User: What is the target, and where does the binder sit on it?

Reply: The target is a putative pre-16S rRNA nuclease from Cellvibrionales, possibly one domain of it. The site combines a helix bearing acidic and aromatic side chains, neighbouring strands with hydrophobic patches, a loop and the N-terminus. All structures and outcomes here are a structural model's predictions, plausible but never checked by experiment.

User: The target sequence is: MRSTTILAFDYGLSQIGVAIGNTVTKTARPLYLVTATQGKPDWPSIEQLIDEWQPLKLVVGAPVNHEGVDNTMLSHCERFARQLEGRFGLKVTMVDESYSSKEAKSLASTEGHSSDYKDAPIDHYAAAIFLSDFLADT

The starting design, a 70-residue minibinder, is: SEALLEALAEQPPIAKYRLERIDREARRLFGSPSAGEEERRRFLRRAIISIEIGAAMMLDILRALERELQ

How do they meet?

Reply: Binder helix 1 runs from target Val24 and the N-terminus to target Asp51, Glu52 and Trp53. Helix 2 crosses target Tyr32, Leu31, Trp53 and Ile20, reaching Arg29, Thr27 and Thr25. Each trial mutates the binder and is compared with the parent, the best design so far.

User: The first trial is Ile53Leu, in helix 2. What happens?

Reply: Predicted binding is greatly reduced. Binder Ile53 rests against target Leu31 and Trp53, whereas the leucine variant cannot be placed with confidence. The two residues are equally large and hydrophobic, so shape probably matters: isoleucine branches closer to the backbone.

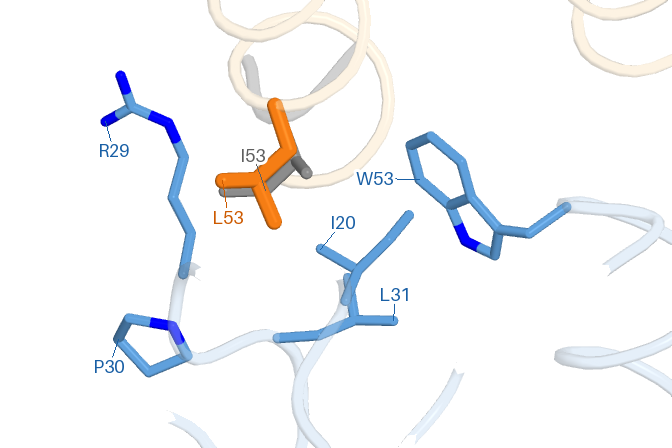
Ile53Leu near target Leu31 and Trp53, with the old side chain gray, the new one orange and target residues blue. The close-ups each come from a single predicted structure, whose polar contacts are dashed; a bond that most other predictions lack is treated as absent in the text.

User: What about Glu6Trp + Arg46Val + Ile49Leu + Ile61Ser?

Reply: The predicted effect is strongly negative, with no reliable binding arrangement. In the parent's helix 2, Arg46 lies against target Tyr32, Gln48 and Leu49, Ile49 against target Tyr32, and Ile61 against target Thr25. Glu6 has no lasting partner. Shortening Arg46 and Ile61 may remove useful packing, but no single mutation can be blamed.

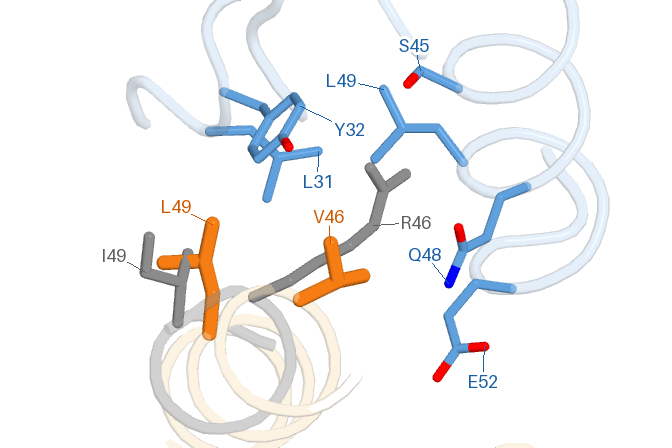
Arg46Val and Ile49Leu near target Leu31, Tyr32, Gln48 and Leu49.

User: And Ile14Met, in helix 1?

Reply: It is expected to help. Isoleucine only grazes target Glu52, Trp53 and Gln54, while methionine settles against Gln54, probably because its flexible chain reaches farther. Binder Arg46 also gains a salt bridge to target Glu52. This design becomes the parent.

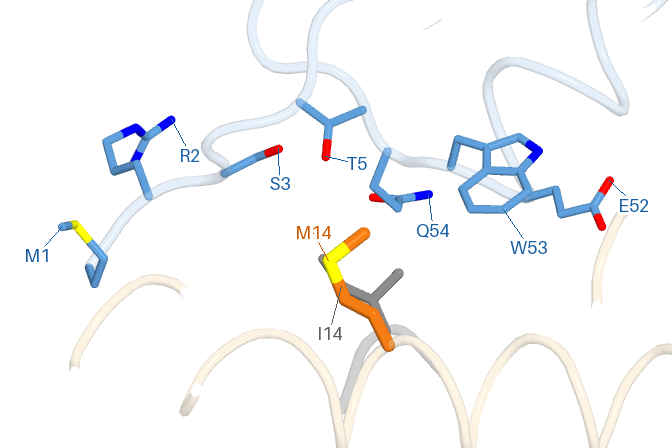
Ile14Met near target Glu52, Trp53 and Gln54.

User: How does Tyr17Lys + Arg18Met + Ile49Tyr + Ile53Thr fare?

Reply: Predicted binding is reduced. Binder Lys17 replaces tyrosine's hydrogen bond to target Asp51 with a salt bridge, and Met18 keeps arginine's packing on target Glu52 and Trp53. Binder Tyr49 leaves target Tyr32 for Leu31 and Pro30, hydrogen bonding to the proline's backbone. Binder Thr53 keeps target Leu31 but loses Trp53. The salt bridges from binder Arg21 to target Asp51 and binder Arg46 to target Glu52 also vanish, so the losses seem to outweigh the gains.

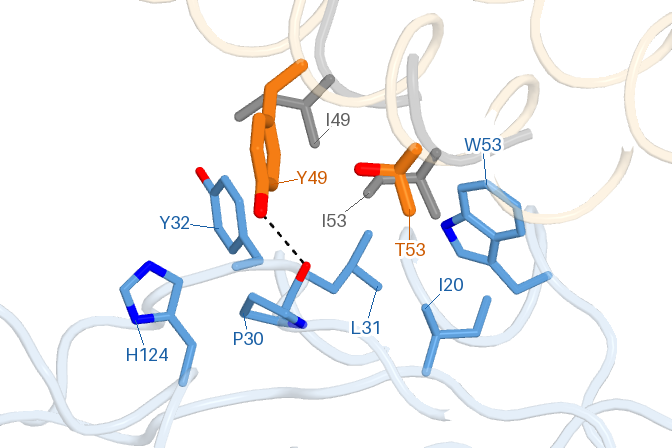
Ile53Thr and Ile49Tyr near target Pro30, Leu31, Tyr32 and Trp53.

User: What does Arg18Phe do alone?

Reply: It is expected to hurt badly. Binder Arg18 lies along target Glu52 and Trp53, and with phenylalanine the complex has no dependable placement. Arginine offers a flexible chain and a positive tip beside an acidic helix, which a rigid, neutral ring presumably cannot replace.

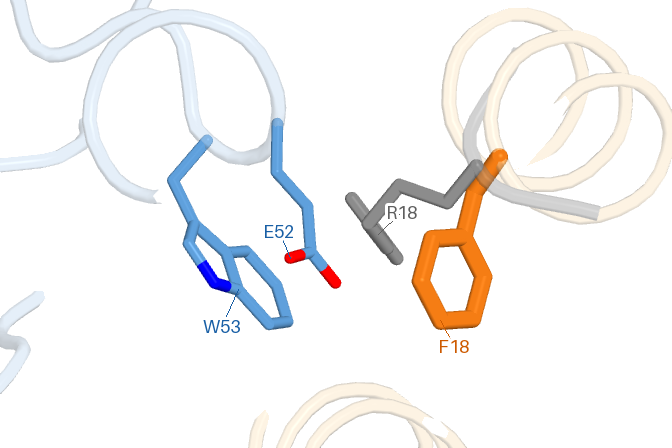
Arg18Phe near target Glu52 and Trp53.

User: Next is Tyr17Phe + Ile49Thr + Ser50Asn + Met57Gln.

Reply: The predicted effect is negative. Without its hydroxyl, binder Phe17 packs against target Asp51 and Glu52 but makes no hydrogen bond. Binder Thr49 gives up target Tyr32, and Gln57 keeps target Ile20 but loses Trp53. Binder Asn50 improves on serine's faint contact, hydrogen bonding to target Glu52 and touching Trp53. Lost hydrophobic packing may be the larger influence, though the mutations are not separated.

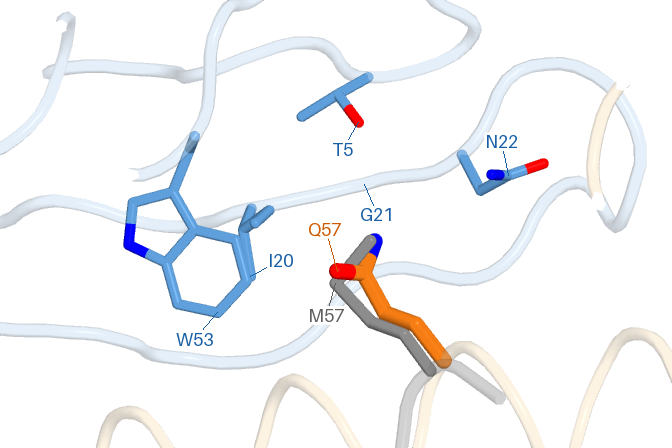
Met57Gln near target Ile20 and Trp53.

User: What about Leu4Asp, near the start of helix 1?

Reply: Predicted binding is sharply reduced. Aspartate still meets target Val24, as leucine does, but binder Leu8 replaces Ala7 against that valine. Binder Glu10 loses its packing on target Ser3 and its hydrogen bond to the Thr4 backbone. This suggests that the helix shifts unfavorably.

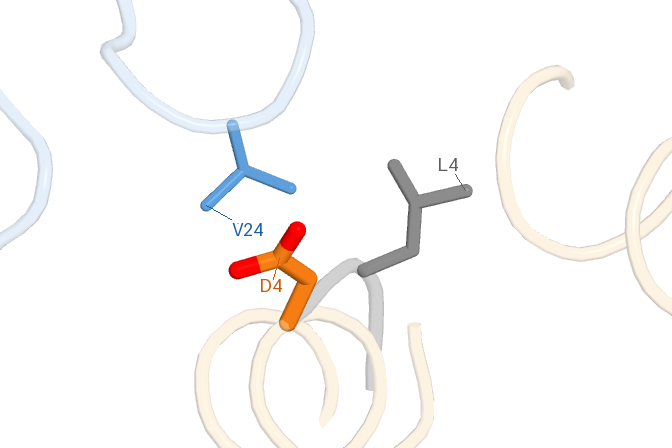
Leu4Asp near target Val24, with the old binder laid onto the new pose.

User: And Ala7Leu + Glu10Asp + Arg18Tyr + Ile49Val?

Reply: Together they are expected to hurt considerably. Binder Leu7 stays on target Val24, but the shorter Asp10 loses glutamate's hydrogen bonds to target Ser3 and Thr4 and touches Met1 instead. Binder Tyr18 loses target Trp53 and hardly reaches Glu52, while Val49 moves from target Tyr32 to Leu31. Binder Arg46's salt bridge also goes, as does the packing of Met57 on target Ile20 and Ile61 on target Thr25. The damage spans both helices and cannot be assigned to one mutation.

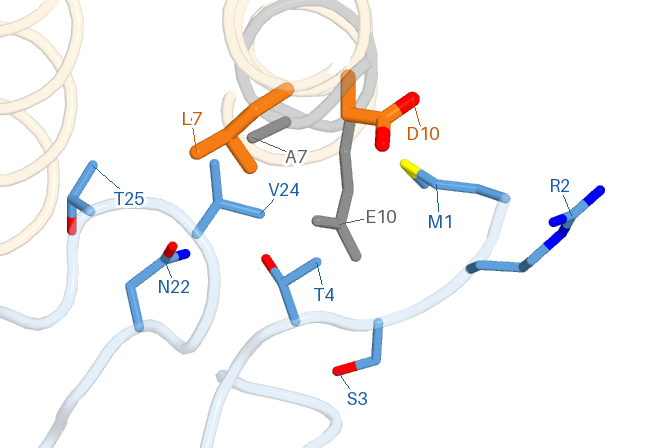
Glu10Asp and Ala7Leu near target Met1, Ser3, Thr4 and Val24.

User: How does Leu4Glu compare with the parent?

Reply: Predicted binding is essentially unchanged, so the parent stays. Glutamate only brushes target Val24, suggesting that leucine's close packing is dispensable. Charge alone therefore cannot explain the aspartate result. Glutamate's longer chain and greater preference for helices may make it easier to accommodate.

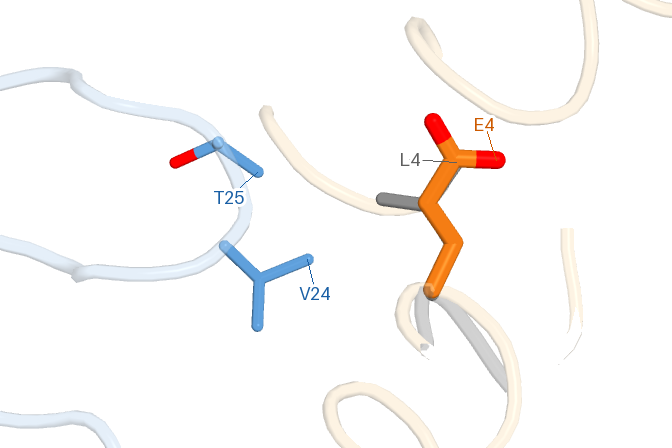
Leu4Glu near target Val24 and Thr25.

User: What happens with Tyr17Ile + Asp60Ile?

Reply: The predicted effect is very negative, and the binder's position becomes uncertain. In the parent, Tyr17 hydrogen bonds to target Asp51, while Asp60 hydrogen bonds to target Thr27 and forms a salt bridge with Arg29. Isoleucine's side chain can do none of this, so either replacement could be responsible.

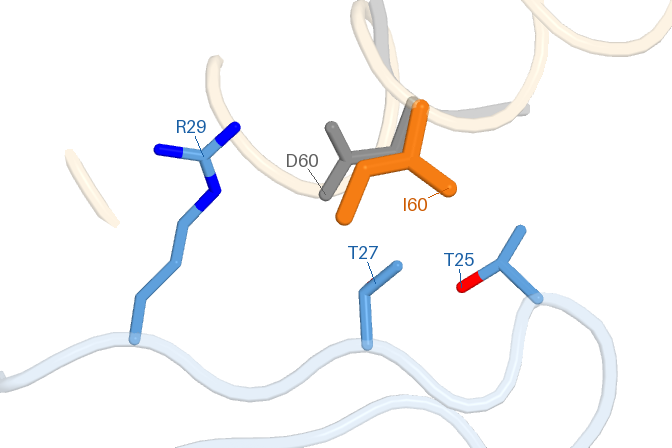
Asp60Ile near target Thr27 and Arg29, with the variant laid onto the earlier design's pose.

User: And Ile49Val + Ser50Phe, neighbours in helix 2?

Reply: The pair is expected to hurt severely, leaving no trustworthy arrangement. Valine shortens the side chain that meets target Tyr32. Phenylalanine adds a large ring where serine just skims target Glu52 and Trp53. Crowding is possible, but there are no reliable new contacts to confirm it.

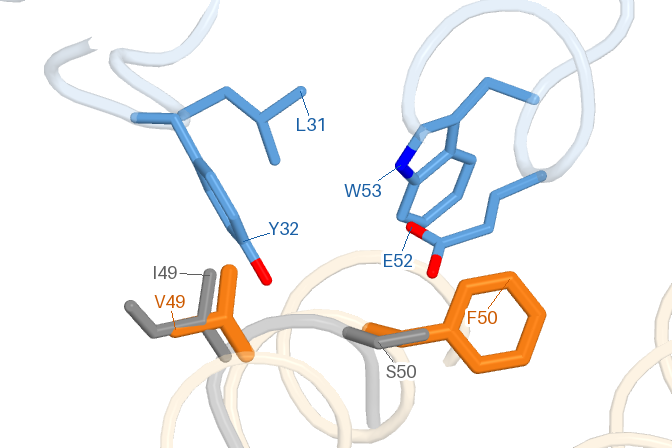
Ile49Val and Ser50Phe near target Leu31, Tyr32, Glu52 and Trp53.

User: What does Ala3Asn do?

Reply: The predicted effect is neutral, and the parent is kept. Both side chains make only glancing contact with target Val24, so this position at the tip of helix 1 seems to contribute little.

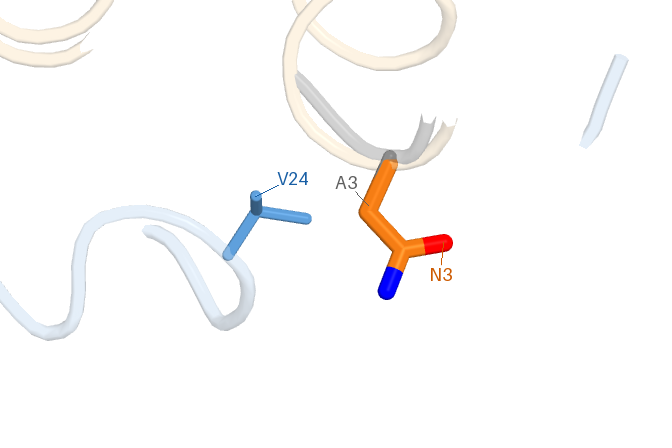
Ala3Asn near target Val24.

User: What about Leu4Phe + Gln11Asn?

Reply: Predicted binding is reduced. Binder Phe4 sits on target Val24 as leucine does, and Asn11 loses glutamine's faint touch on target Asn22. Farther away, binder Arg46 loses its packing on target Gln48 and its salt bridge to Glu52. The small local changes do not readily explain this.

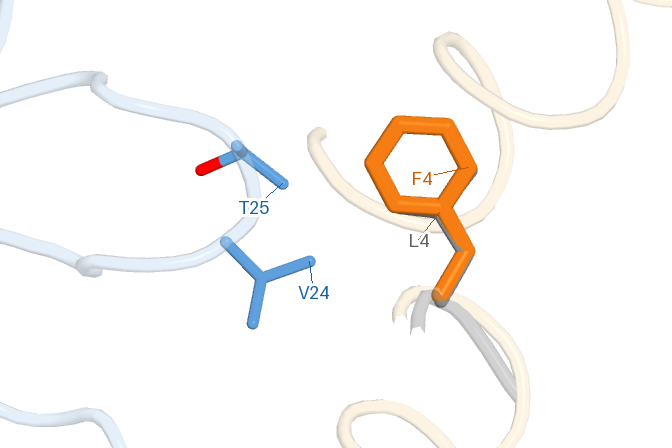
Leu4Phe near target Val24 and Thr25.

User: And Glu10Pro?

Reply: This mutation is expected to hurt. Binder Glu10 hydrogen bonds to the backbone of target Ser3 and Thr4 and to the Thr4 side chain, whereas proline merely rests on target Met1. Binder Arg46's salt bridge is lost too. Like aspartate, proline probably lacks the reach for these bonds, and it may also distort helix 1.

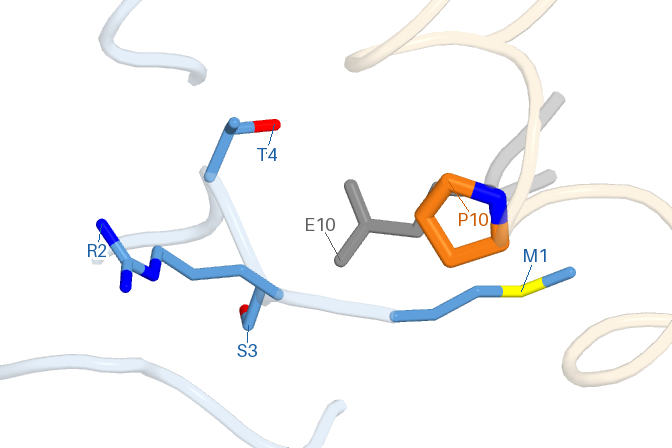
Glu10Pro near target Met1, Ser3 and Thr4.

User: How does Glu20Asp + Arg21Leu + Arg45His + Ile53Thr fare?

Reply: Predicted binding is improved, and all these mutations pass into the new parent. Binder position 20 remains away from the target. Binder Leu21 gives up arginine's salt bridge to target Asp51 for light contact with Asp51 and Glu52, and His45 newly grazes target Tyr32. Binder Thr53 keeps both target Leu31 and Trp53, unlike in its earlier combination. Threonine branches near the backbone as isoleucine does, which may explain why it can fit where leucine seems not to. The contacts do not reveal the source of the gain.

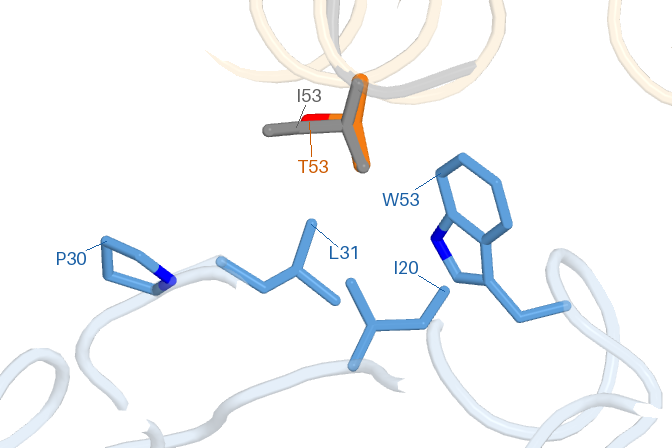
Ile53Thr near target Ile20, Leu31 and Trp53.

User: What about Tyr17His + Ser50Asn?

Reply: The predicted effect is positive, making this the parent. Tyrosine hydrogen bonds to the side chain of target Asp51, while histidine bonds to its backbone and packs against Glu52. Binder Asn50 loses the hydrogen bond that serine makes to target Glu52 in the previous parent, and only skims Glu52 and Trp53. Binder Arg46 gains hydrogen bonds to the backbone and side chain of target Ser45. The pair may seat the binder better along the target helix, though neither mutation is tested alone.

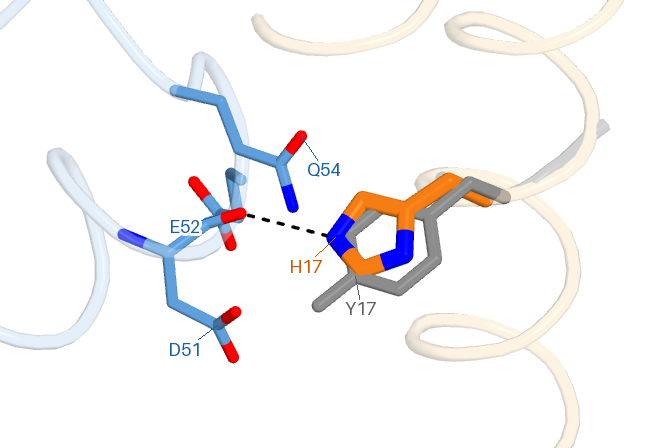
Tyr17His near target Asp51, Glu52 and Gln54.

User: And Leu21Met + Arg46Gln + Thr53Ser + Ala56Glu?

Reply: Predicted binding is much reduced. Binder Met21 adds target Asp51 to leucine's packing on Glu52, and Glu56 adds a salt bridge to target Arg29, which alanine only touches. However, binder Gln46 retains just target Tyr32, losing Gln48, Leu49, the hydrogen bonds to Ser45 and the salt bridge to Glu52. Binder Ser53, lacking threonine's methyl group, loses target Leu31. These central losses probably outweigh the additions.

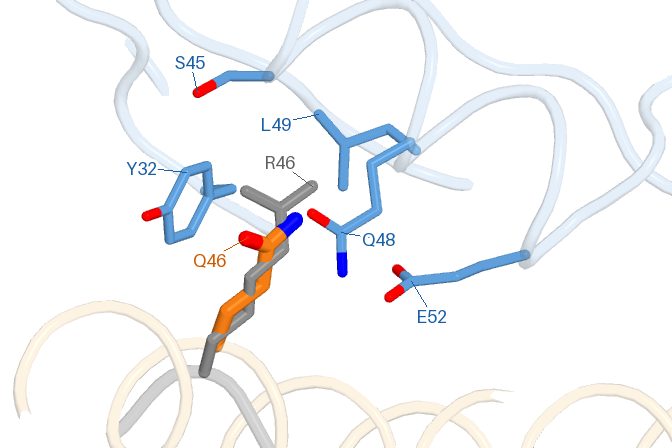
Arg46Gln near target Tyr32, Ser45, Gln48, Leu49 and Glu52.

User: Which design is best overall?

Reply: The one carrying Ile14Met + Tyr17His + Glu20Asp + Arg21Leu + Arg45His + Ser50Asn + Ile53Thr. Its predicted binding is greatly improved over the start, and its interface is modelled with confidence.

Its sequence is: SEALLEALAEQPPMAKHRLDLIDREARRLFGSPSAGEEERRRFLHRAIINIETGAAMMLDILRALERELQ

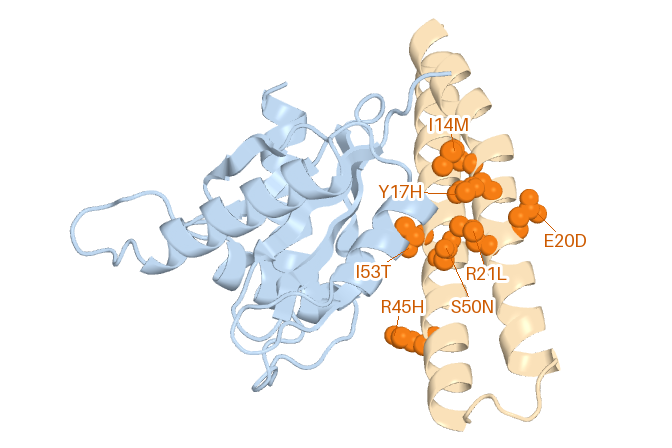
The whole final complex, with the target pale blue, the binder pale orange and side chains that differ from the start as orange spheres.

User: What does this target want from a binder?

Reply: Along the target's acidic helix, the predictions favor arginine at binder positions 18 and 46. Arg18 lies on target Glu52 and Trp53, while Arg46 spans target Tyr32, Ser45, Gln48, Leu49 and Glu52. They also favor methionine at 14 against target Gln54, and a hydrogen-bonding ring such as histidine at 17 beside target Asp51.

Over the hydrophobic patch, the favored binder has isoleucine at 49 on target Leu31 and Tyr32, threonine or isoleucine at 53 on target Leu31 and Trp53, and methionine at 57 on target Ile20 and Trp53. At the edges, it keeps Glu10 for target Ser3 and Thr4, and Asp60 for target Thr27 and Arg29. The evidence for positions 17, 46, 49, 57 and 60 comes only from combined mutations.

The predictions argue against leucine at binder position 53, phenylalanine at 18, proline at 10 and aspartate at 4, although glutamate at 4 and asparagine at 3 are tolerated. They also disfavor combinations that gain a new salt bridge while giving up central packing and Arg46's hold on the target helix.